Engineer: This site poses a two-sided problem. Its middle is greasy and aromatic, asking for side chains that shed water, while its rim carries both positive and negative charges that punish a mismatched partner. A binder has to satisfy both at once. The target is an ACT domain-containing protein from bacteria, and the binder is a 63-residue minibinder.

Target sequence: MCRQELEGVVLKMVEKSFMVRQVAVFLDNRPGSLAEIARHLANRDINLHALSLAGTRDFETVRLIAADPDACGKALNEAQYHFIETDVLAVEVADKPGGLADVLEIIAQEHLNVEYMYAMVEKKEGFAVIILRVDDPLKACMVLHAKGVKLLAEEDIASL

Starting binder sequence: MRPITLDDVQRVARERGIEITISKAELIYHIMRKRGLPVEEIERVLRRFPRLSMRELLEIASQ

Here is the predicted structure of the unmutated complex.
Amino acid sequence: MCRQELEGVVLKMVEKSFMVRQVAVFLDNRPGSLAEIARHLANRDINLHALSLAGTRDFETVRLIAADPDACGKALNEAQYHFIETDVLAVEVADKPGGLADVLEIIAQEHLNVEYMYAMVEKKEGFAVIILRVDDPLKACMVLHAKGVKLLAEEDIASL
Amino acid sequence: MRPITLDDVQRVARERGIEITISKAELIYHIMRKRGLPVEEIERVLRRFPRLSMRELLEIASQ
Repeated sequence: MCRQELEGVVLKMVEKSFMVRQVAVFLDNRPGSLAEIARHLANRDINLHALSLAGTRDFETVRLIAADPDACGKALNEAQYHFIETDVLAVEVADKPGGLADVLEIIAQEHLNVEYMYAMVEKKEGFAVIILRVDDPLKACMVLHAKGVKLLAEEDIASL
Repeated sequence: MRPITLDDVQRVARERGIEITISKAELIYHIMRKRGLPVEEIERVLRRFPRLSMRELLEIASQ
């Protein structure tokens, strides 16, 4: 296997192994809309590890990390929500001053643009997990891995 | 012909110099995916949809 073929295989393995599934839901931003979706998912026993809200006063995008994204998507379809699935990075950072900054500096040095980020609720022995979407997710995976930054895989999310 | 991806939408926007927020790109992707529009239609959609509000795009998604 030549160097180019090996690099191609490693890139595919990294992309598959170090991405997690996110659900992004599109809502009109009105009083109670968040409570409605949260209750709907709770009634169907959908465990959420992270939630982020972004948008204007008239519109919101709700980004979710569910323990079971397939069940989450099914529940959302039942209520006719508009949503997509997106692959994102789940990045372990030191849960101390500078931990997040260290990761973001790596991203900036590689000229990657952060589209959005948010934290997971779950913490593990002095680490936090940051959900991160960048303009070139594969490059971000490679750069962070090369710098020794731990990325969670889908299996890690499912087992939380 | 493969299904479009969000990365396709973002890539075409960058290549054509079309400024678009991530949330709007996501909603446009949702609309195109739901309607089965192919990758060749991305530029046309991007040039027409960036002027629409997120609310107007959500209405389009609901049709």

Engineer: Where do the two meet, and how far can we trust what we say about it?

Analyst: Every structure here, and every gain, loss or tie, is a computed estimate; nothing has been measured. On the target, Phe26, Phe59, Phe83 and Ile84 form the greasy part. Around them lie Arg63 and Arg133, which are positive, Glu115 and Asp58, which are negative, and His82 on a loop. In the starting model, the binder's helix 2 supplies Ile22, Ser23, Glu26, Leu27, Tyr29 and His30. Helix 4 adds Met54, Leu58, Ala61 and Ser62, and helix 1 reaches the target's Arg133 with Asp7 and Gln10. That design is the first reference.

Engineer: Take Leu27Phe on helix 2 together with Leu58Tyr on helix 4, two aliphatic side chains exchanged for aromatic ones. Does the pair leave the binder's affinity intact?

Analyst: No, predicted affinity drops, so the reference stays. Leu27 packs against the target's Phe26 and Phe59, but Phe27 keeps only Phe26. Leu58 touches the target's Leu27, Phe59 and His82, and Tyr58 keeps only His82. Binder Gln10 also loses its hydrogen bond to Arg133, although Ser23 and Lys24 now reach Phe59. The bulkier rings probably fit less well than leucine does, but the pair can't be split to say which mutation matters more.

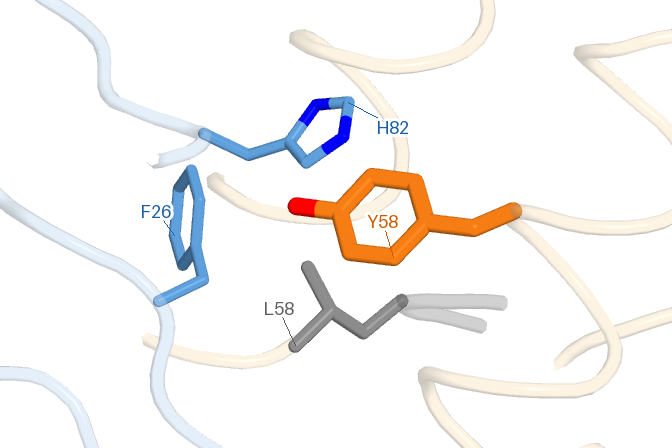
Close-up of Leu58Tyr beside the target's Phe26 and His82, with the old side chain gray, the new one orange and the target's residues blue. In every panel, a dashed line is a polar contact in that particular model; the discussion ignores those that don't recur across predictions.

Engineer: Describe the change in predicted affinity resulting from Gln10Asn on helix 1 with Glu26Leu on helix 2. One shortens an amide; the other trades an acid for a greasy side chain.

Analyst: Predicted affinity falls, and by a large margin; the reference is unchanged. Gln10 hydrogen-bonds to the target's Arg133. Glu26 does two jobs, forming a salt bridge with Arg63 and lying against Phe26 and Ile84. With both mutations in place, the model finds no placement it can trust, so there are no new contacts to compare. A likely contributor is the lost negative charge opposite Arg63, though Gln10Asn may share the blame.

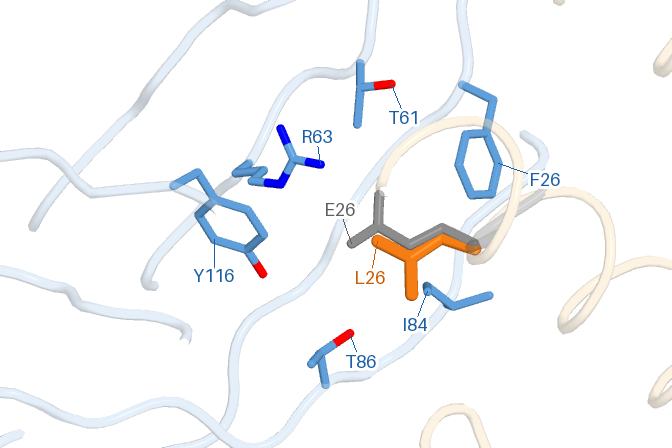
Close-up of Glu26Leu, laid onto the earlier design's pose, with the target's Phe26, Thr61, Arg63, Ile84, Thr86 and Tyr116.

Engineer: Next, Ile22Val on helix 2 and Arg55Ser on helix 4. The first trims a greasy side chain slightly; the second replaces a long, charged one with a small, polar one. Is this variant a stronger binder?

Analyst: Yes, it is predicted to be stronger, and it becomes the new reference. Val22 keeps the contacts Ile22 had with the target's Glu115 and Tyr116. Arg55 had only grazed Asp28 and Phe59, whereas Ser55 hydrogen-bonds to the backbone of the target's Asp58. Gln10 loses its bond to Arg133, evidently an affordable loss here. The new bond may help, but the two mutations arrive together and neither can claim the gain.

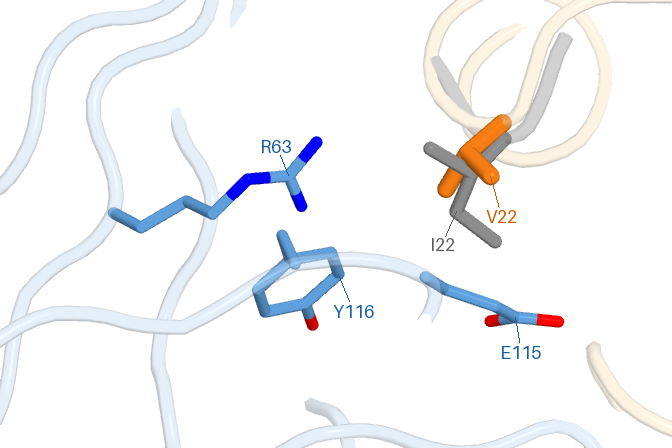
Close-up of Ile22Val with the target's Arg63, Glu115 and Tyr116.

Engineer: Suppose His30Lys on helix 2 and Ser62Thr on helix 4 were introduced into the binder. What would happen to its binding?

Analyst: It would probably weaken a great deal, so both mutations are dropped. His30 is one of the busiest residues in the reference: it packs on the target's Phe26, His82 and Ile84, and hydrogen-bonds to His82 and to the backbone of Phe83. Ser62 hydrogen-bonds to His82 as well. The variant gives no dependable pose. Lysine lacks histidine's flat aromatic ring, which plausibly matters against so greasy a surface, but Ser62Thr clouds the reading.

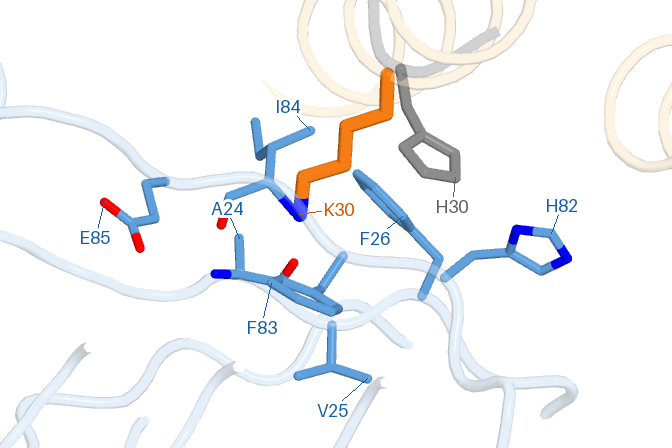
Close-up of His30Lys, laid onto the earlier design's pose, with the target's Ala24, Val25, Phe26, His82, Phe83, Ile84 and Glu85.

Engineer: Then take the same position alone, with the opposite charge. Should His30Glu be avoided?

Analyst: Yes, predicted binding drops heavily, and the reference keeps His30. The contacts at stake are the same: packing on the target's Phe26, His82 and Ile84, plus the hydrogen bonds to His82 and the Phe83 backbone. Again the model can't settle the binder reliably. This time nothing else changes, so the loss belongs to position 30. Glutamate, like lysine, has no aromatic ring, which is the simplest inference covering both variants.

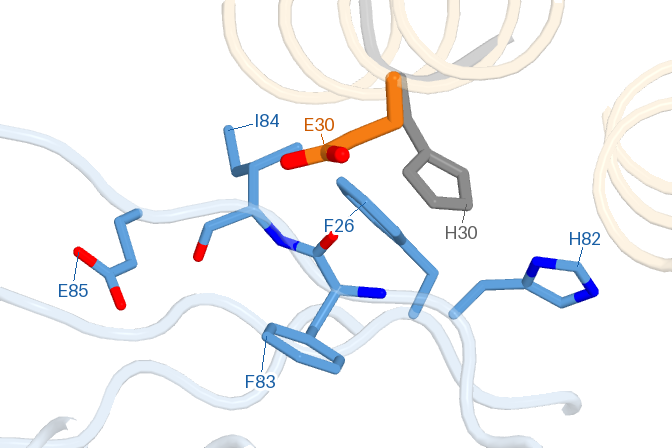
Close-up of His30Glu, laid onto the earlier design's pose, with the target's Phe26, His82, Phe83, Ile84 and Glu85.

Engineer: Quick sanity check on Tyr29Leu in helix 2 plus Leu58Asp in helix 4: gain, loss, or wash?

Analyst: Loss, and a large one by prediction; the reference holds. Tyr29 packs on the target's Ile84, while Leu29 only brushes it. Leu58 lies against the target's Phe26, Leu27, Asp28, Phe59 and His82; the binder's new Asp58 keeps just a hydrogen bond to His82. Ser55, Ala61 and Ser62 lose their contacts too. There are gains, including a salt bridge from binder Arg51 to the target's own Asp58, but they don't make up the difference. A charged side chain is probably a poor substitute for leucine among phenylalanines, though the two mutations remain entangled.

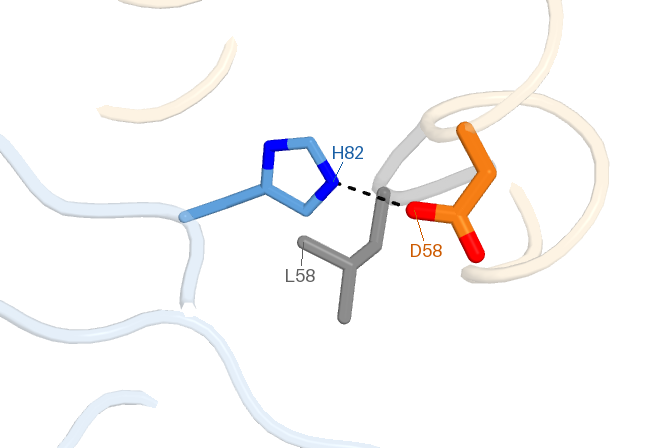
Close-up of Leu58Asp with the target's His82.

Engineer: Ser55Ala removes a single hydroxyl from helix 4. Does it leave the binding affinity intact?

Analyst: Yes, predicted affinity is about the same, and the reference keeps Ser55. The serine's hydrogen bond to the backbone of the target's Asp58 disappears, leaving Ala55 in faint contact with Asp58 and Phe59. Since nothing else changes, that bond seems to contribute little. A hydrogen bond visible in a model need not be one the binder depends on.

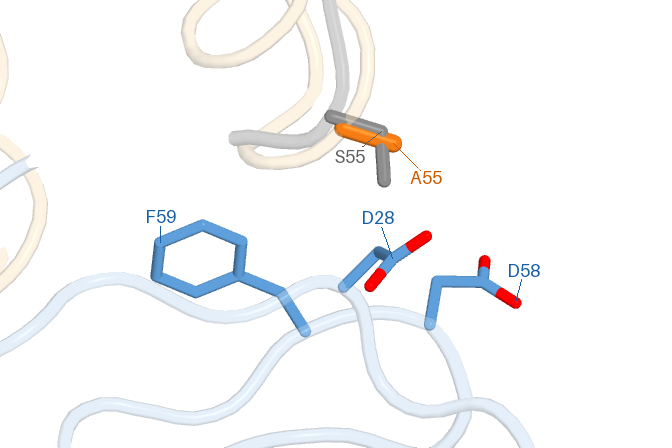
Close-up of Ser55Ala with the target's Asp28, Asp58 and Phe59.

Engineer: Describe the change in predicted affinity resulting from Lys34Leu, which swaps a positive charge near the end of helix 2 for a greasy side chain.

Analyst: Predicted affinity falls steeply, so lysine stays in the reference. Lys34 makes only marginal contact with the target's His82, and the leucine variant yields no pose worth reading. So slight a contact doesn't explain so large a loss. The mutation stands alone, which ties the effect to this position, but the cause remains open.

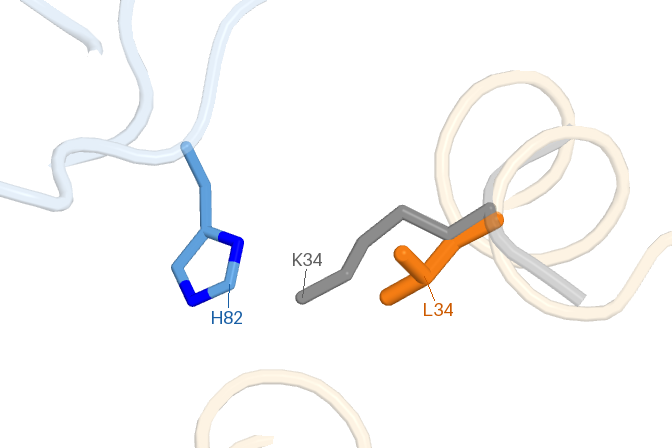
Close-up of Lys34Leu, laid onto the earlier design's pose, with the target's His82.

Engineer: Back to position 29, alone this time. Is the Tyr29Arg variant a stronger binder?

Analyst: No, it is predicted to be a much weaker one, and Tyr29 is retained. The tyrosine packs on the target's Ile84; with arginine, the modelled complex is too uncertain to assign contacts. Arginine is long enough to reach, but it is charged and has no aromatic ring, so it probably makes a poorer partner for an isoleucine. With no second mutation, the penalty can be assigned to this residue.

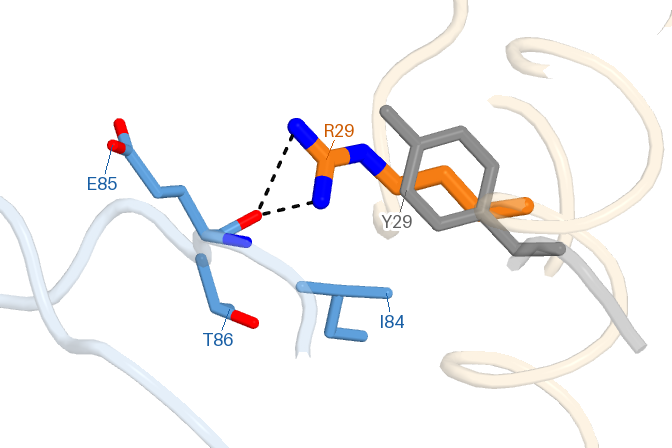
Close-up of Tyr29Arg with the target's Ile84, Glu85 and Thr86.

Engineer: Suppose Leu27Ala on helix 2 and Ala61Arg on helix 4 were introduced together, one side chain shrinking and the other growing. What would happen to binding?

Analyst: It would probably weaken severely, and neither mutation is kept. Ala27 still touches the target's Phe26 and Phe59, as Leu27 does, but it offers less surface. Ala61 packs on His82, whereas Arg61 has no lasting contact with the target. Nearby, Leu58 lets go of the target's Leu27 and Phe59, and Ser55 loses its bond to the Asp58 backbone. New touches from Ser23 to Phe59 and Met54 to Phe26 don't compensate. Both changes in size may hurt, but their shares can't be separated.

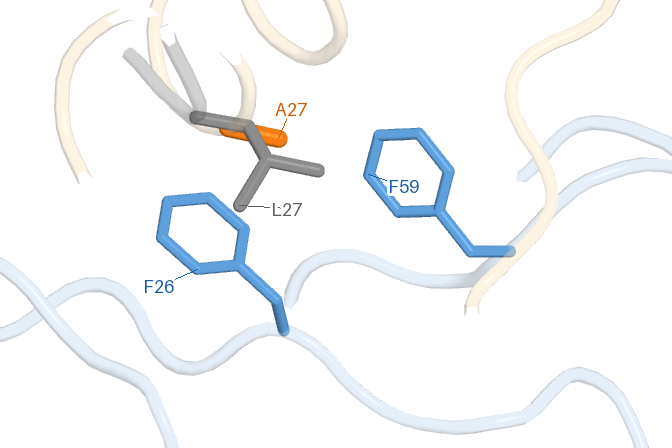
Close-up of Leu27Ala with the target's Phe26 and Phe59.

Engineer: Should Leu6Phe on helix 1, combined with Leu58Thr on helix 4, be avoided?

Analyst: Yes, predicted binding drops by a wide margin, leaving the reference as it was. Leu6 sits at the edge, just grazing the target's Ile84, Thr86 and Arg133, and Phe6 grazes only Arg133. Leu58 gives up more: of the target's Phe26, Leu27, Asp28, Phe59 and His82, Thr58 holds on to His82 alone. Ser55 and Ala61 also lose contacts, while Ser23 picks up Phe59. Threonine is smaller and more polar than leucine, so it likely covers the greasy patch less well, but Leu6Phe is not cleared.

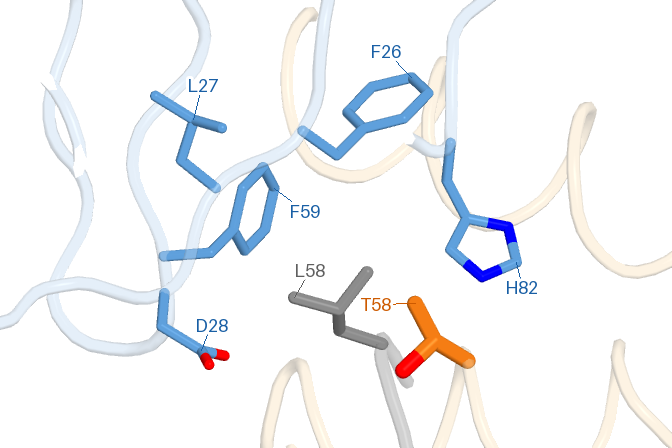
Close-up of Leu58Thr with the target's Phe26, Leu27, Asp28, Phe59 and His82.

Engineer: Quick sanity check on Ser23Glu in helix 2 with Glu59Arg in helix 4: gain, loss, or wash?

Analyst: Gain, by prediction, and the variant becomes the reference. Ser23 hydrogen-bonds to the target's Thr61 and Arg63. Glu23 instead forms a salt bridge with Arg63 and packs on Ala54 and Thr61. A negative side chain facing a positive one is a sensible match. At position 59, neither the old glutamate nor the new arginine has a steady target contact, so the visible change is all at position 23. That makes Ser23Glu the likelier source, but no variant isolates it.

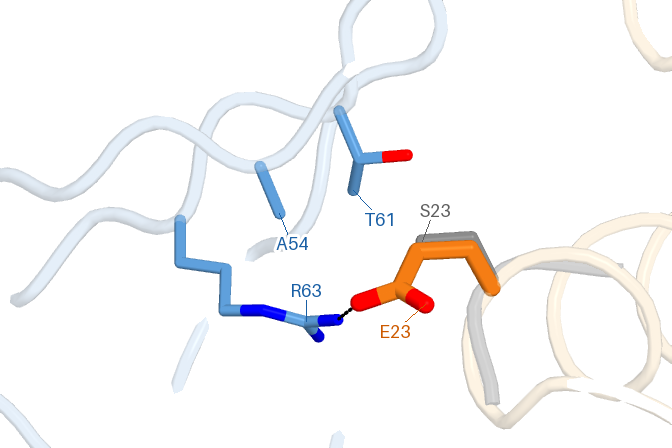
Close-up of Ser23Glu with the target's Ala54, Thr61 and Arg63.

Engineer: Pro50His sits on helix 3, away from the surface we have been discussing. Does it leave the affinity intact?

Analyst: No, predicted affinity actually increases, and His50 joins the reference. Neither the proline nor the histidine holds any steady contact with the target, so the interface offers no explanation. Proline restricts the backbone in a way histidine doesn't, so an effect on the binder's own fold is conceivable, but the contacts can't test that.

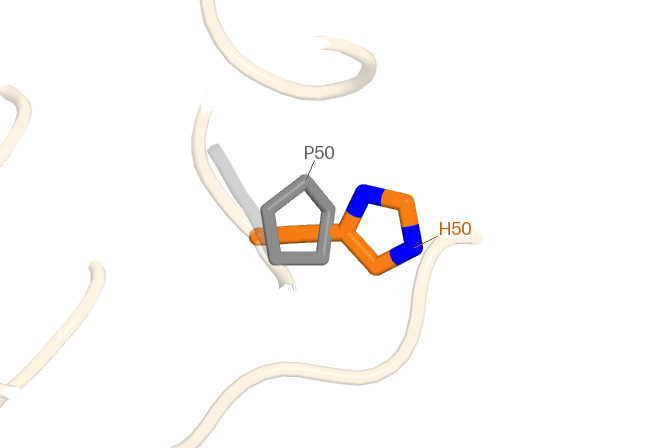
Close-up of Pro50His, with no target residue close enough to be drawn.

Engineer: Describe the change in predicted affinity resulting from Arg16Lys on helix 1 and Ile42Val on helix 3.

Analyst: Predicted affinity holds steady, and the reference goes forward without them. None of the four side chains, old or new, has a steady contact with the target. Each swap is also conservative: positive for positive, and one branched aliphatic for another. Little disturbance is a reasonable expectation, and the prediction agrees.

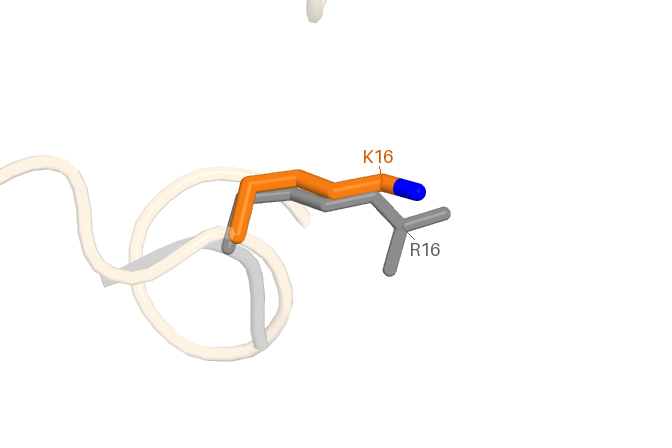
Close-up of Arg16Lys, with no target residue close enough to be drawn.

Engineer: Ala61Val adds just a little bulk on helix 4. Is that variant a stronger binder?

Analyst: No, it is predicted to be weaker, a clear loss but not among the largest, so Ala61 stays. Both alanine and valine pack on the target's His82, so the contact itself survives. The inference is that space is tight here and valine's extra bulk is unwelcome. That also suits the earlier arginine variant, although there Leu27 changed at the same time.

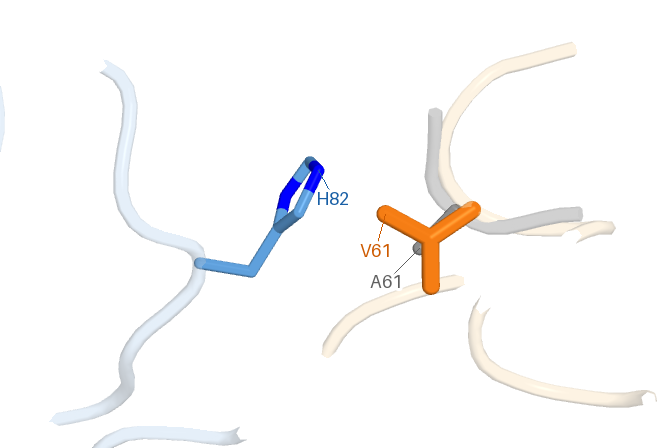
Close-up of Ala61Val with the target's His82.

Engineer: Position 27 has only appeared in pairs. Suppose Leu27Phe were introduced by itself. What would happen to its binding?

Analyst: It would probably weaken sharply, and the reference retains leucine. Leu27 packs on both Phe26 and Phe59 of the target, and Phe27 keeps only Phe26. The disturbance spreads to helix 4, where Leu58 loses Phe26 and Phe59 and Ala61 loses His82. Phenylalanine is probably too large for this spot. Now the loss can be pinned on position 27, at least in this background.

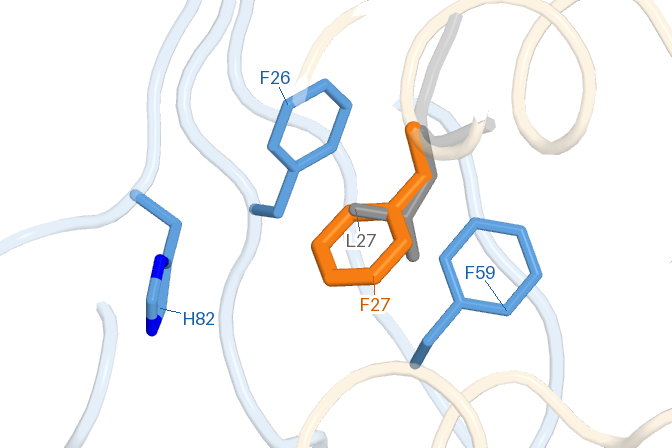
Close-up of Leu27Phe with the target's Phe26, Phe59 and His82.

Engineer: Ser55Arg brings back the starting design's residue, now in a different background. Should it be avoided?

Analyst: Not necessarily; it is predicted to be neutral, and the reference keeps serine. In the current model Ser55 only skims the target's Asp28, Asp58 and Phe59. Arg55 gains much more on paper: salt bridges with Asp28 and Asp58, a hydrogen bond to the Asp58 backbone, and packing on Asp58. Opposite charges meet, yet no net benefit appears. Perhaps the cost of stripping water from those charges cancels the gain.

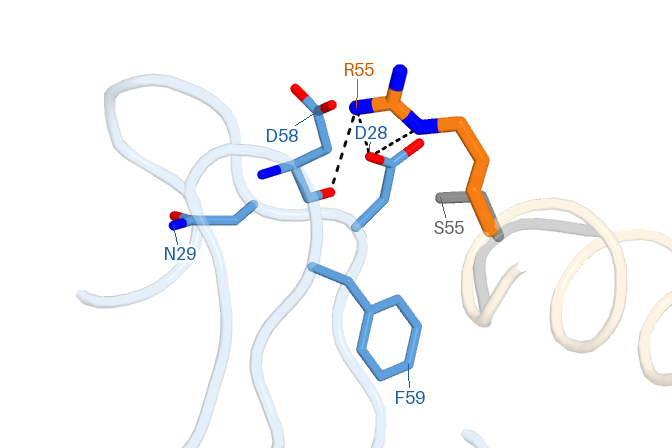
Close-up of Ser55Arg with the target's Asp28, Asn29, Asp58 and Phe59.

Engineer: Quick sanity check on Gln10Tyr in helix 1 plus Tyr29Thr in helix 2: gain, loss, or wash?

Analyst: Loss, predicted to be large, so neither is adopted. In the current reference Gln10 hydrogen-bonds to the target's Glu115, and Tyr10 does the same. Thr29 still touches Ile84, as Tyr29 does, but it is smaller and not aromatic. Elsewhere, Glu23 loses its packing on Thr61, and His30 trades Ile84 for Phe83. The missing aromatic ring at position 29 is a plausible cause, though Gln10Tyr can't be excluded.

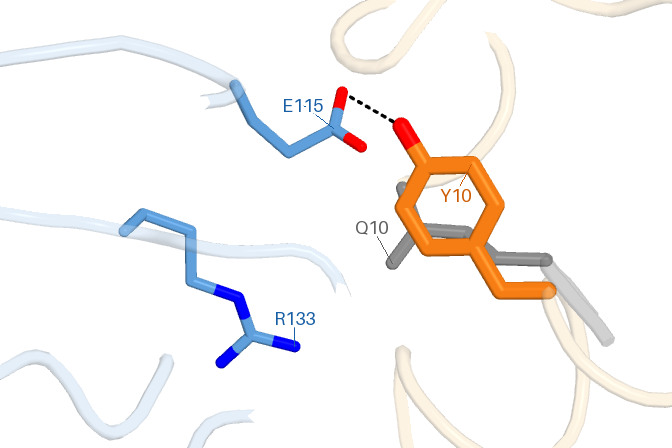
Close-up of Gln10Tyr with the target's Glu115 and Arg133.

Engineer: Arg14Lys on helix 1 goes with Tyr29Gln on helix 2. Does that pair leave the affinity intact?

Analyst: No, predicted affinity drops sharply, and the reference stands. Position 14 has no steady target contact with either residue. Gln29 still packs on Ile84, and Glu23 exchanges its packing on Thr61 for packing on Arg63. The contact list changes too little to account for the size of the loss. Glutamine does lack tyrosine's ring, as leucine, arginine and threonine did at this position.

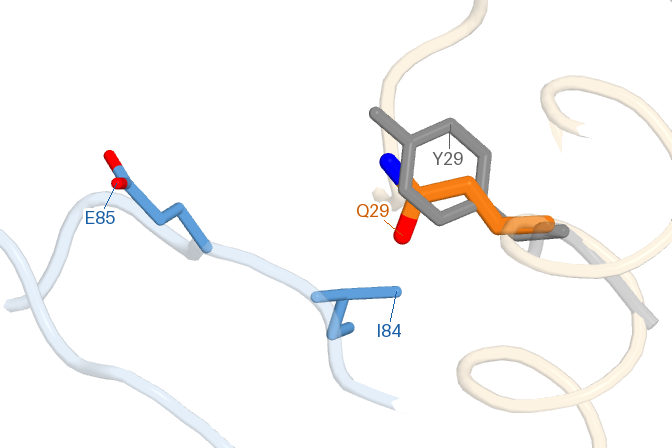
Close-up of Tyr29Gln with the target's Ile84 and Glu85.

Engineer: So which design comes out on top, and what does it carry?

Analyst: The best is the reference that took on Pro50His. Relative to the start it holds Ile22Val, Ser23Glu, Pro50His, Arg55Ser and Glu59Arg, and it is predicted to bind far more strongly than the starting design.

Final binder sequence: MRPITLDDVQRVARERGIEITVEKAELIYHIMRKRGLPVEEIERVLRRFHRLSMSELLRIASQ

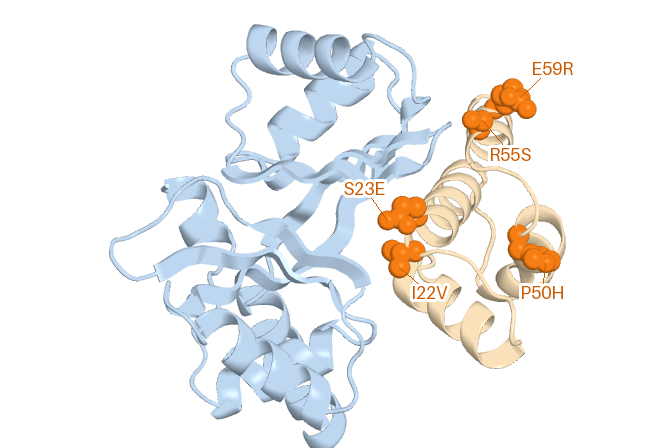
The whole final complex, with the target in pale blue, the binder in pale orange and the side chains that differ from the start as orange spheres.

Engineer: What does this target want from a binder?

Analyst: The predictions favor a helix 2 that combines greasy, aromatic and acidic side chains. Position 27 wants leucine: phenylalanine alone costs a lot, and alanine fares badly in company. Position 29 wants tyrosine, since all four replacements lose heavily, arginine on its own. Position 30 wants histidine, which packs and hydrogen-bonds at once; charged substitutes fail there.

Acids suit the side facing the target's Arg63. Glu26 and Glu23 both pair with it in the final model, though the evidence for each comes from double variants. Lys34 should stay, for reasons the contacts don't show.

On helix 4, position 58 appears to want leucine against the phenylalanines; tyrosine, aspartate and threonine all do worse, but always alongside another mutation. Position 61 wants something as small as alanine. Position 55 is forgiving: in the later designs serine, alanine and arginine come out level.

What to avoid, then, is extra bulk at 27 and 61, loss of the aromatic ring at 29 or 30, and swapping Glu26 for a greasy residue. Nor should added contacts be taken as added affinity: Arg55 gains salt bridges for no predicted benefit, while His50 helps without touching the target.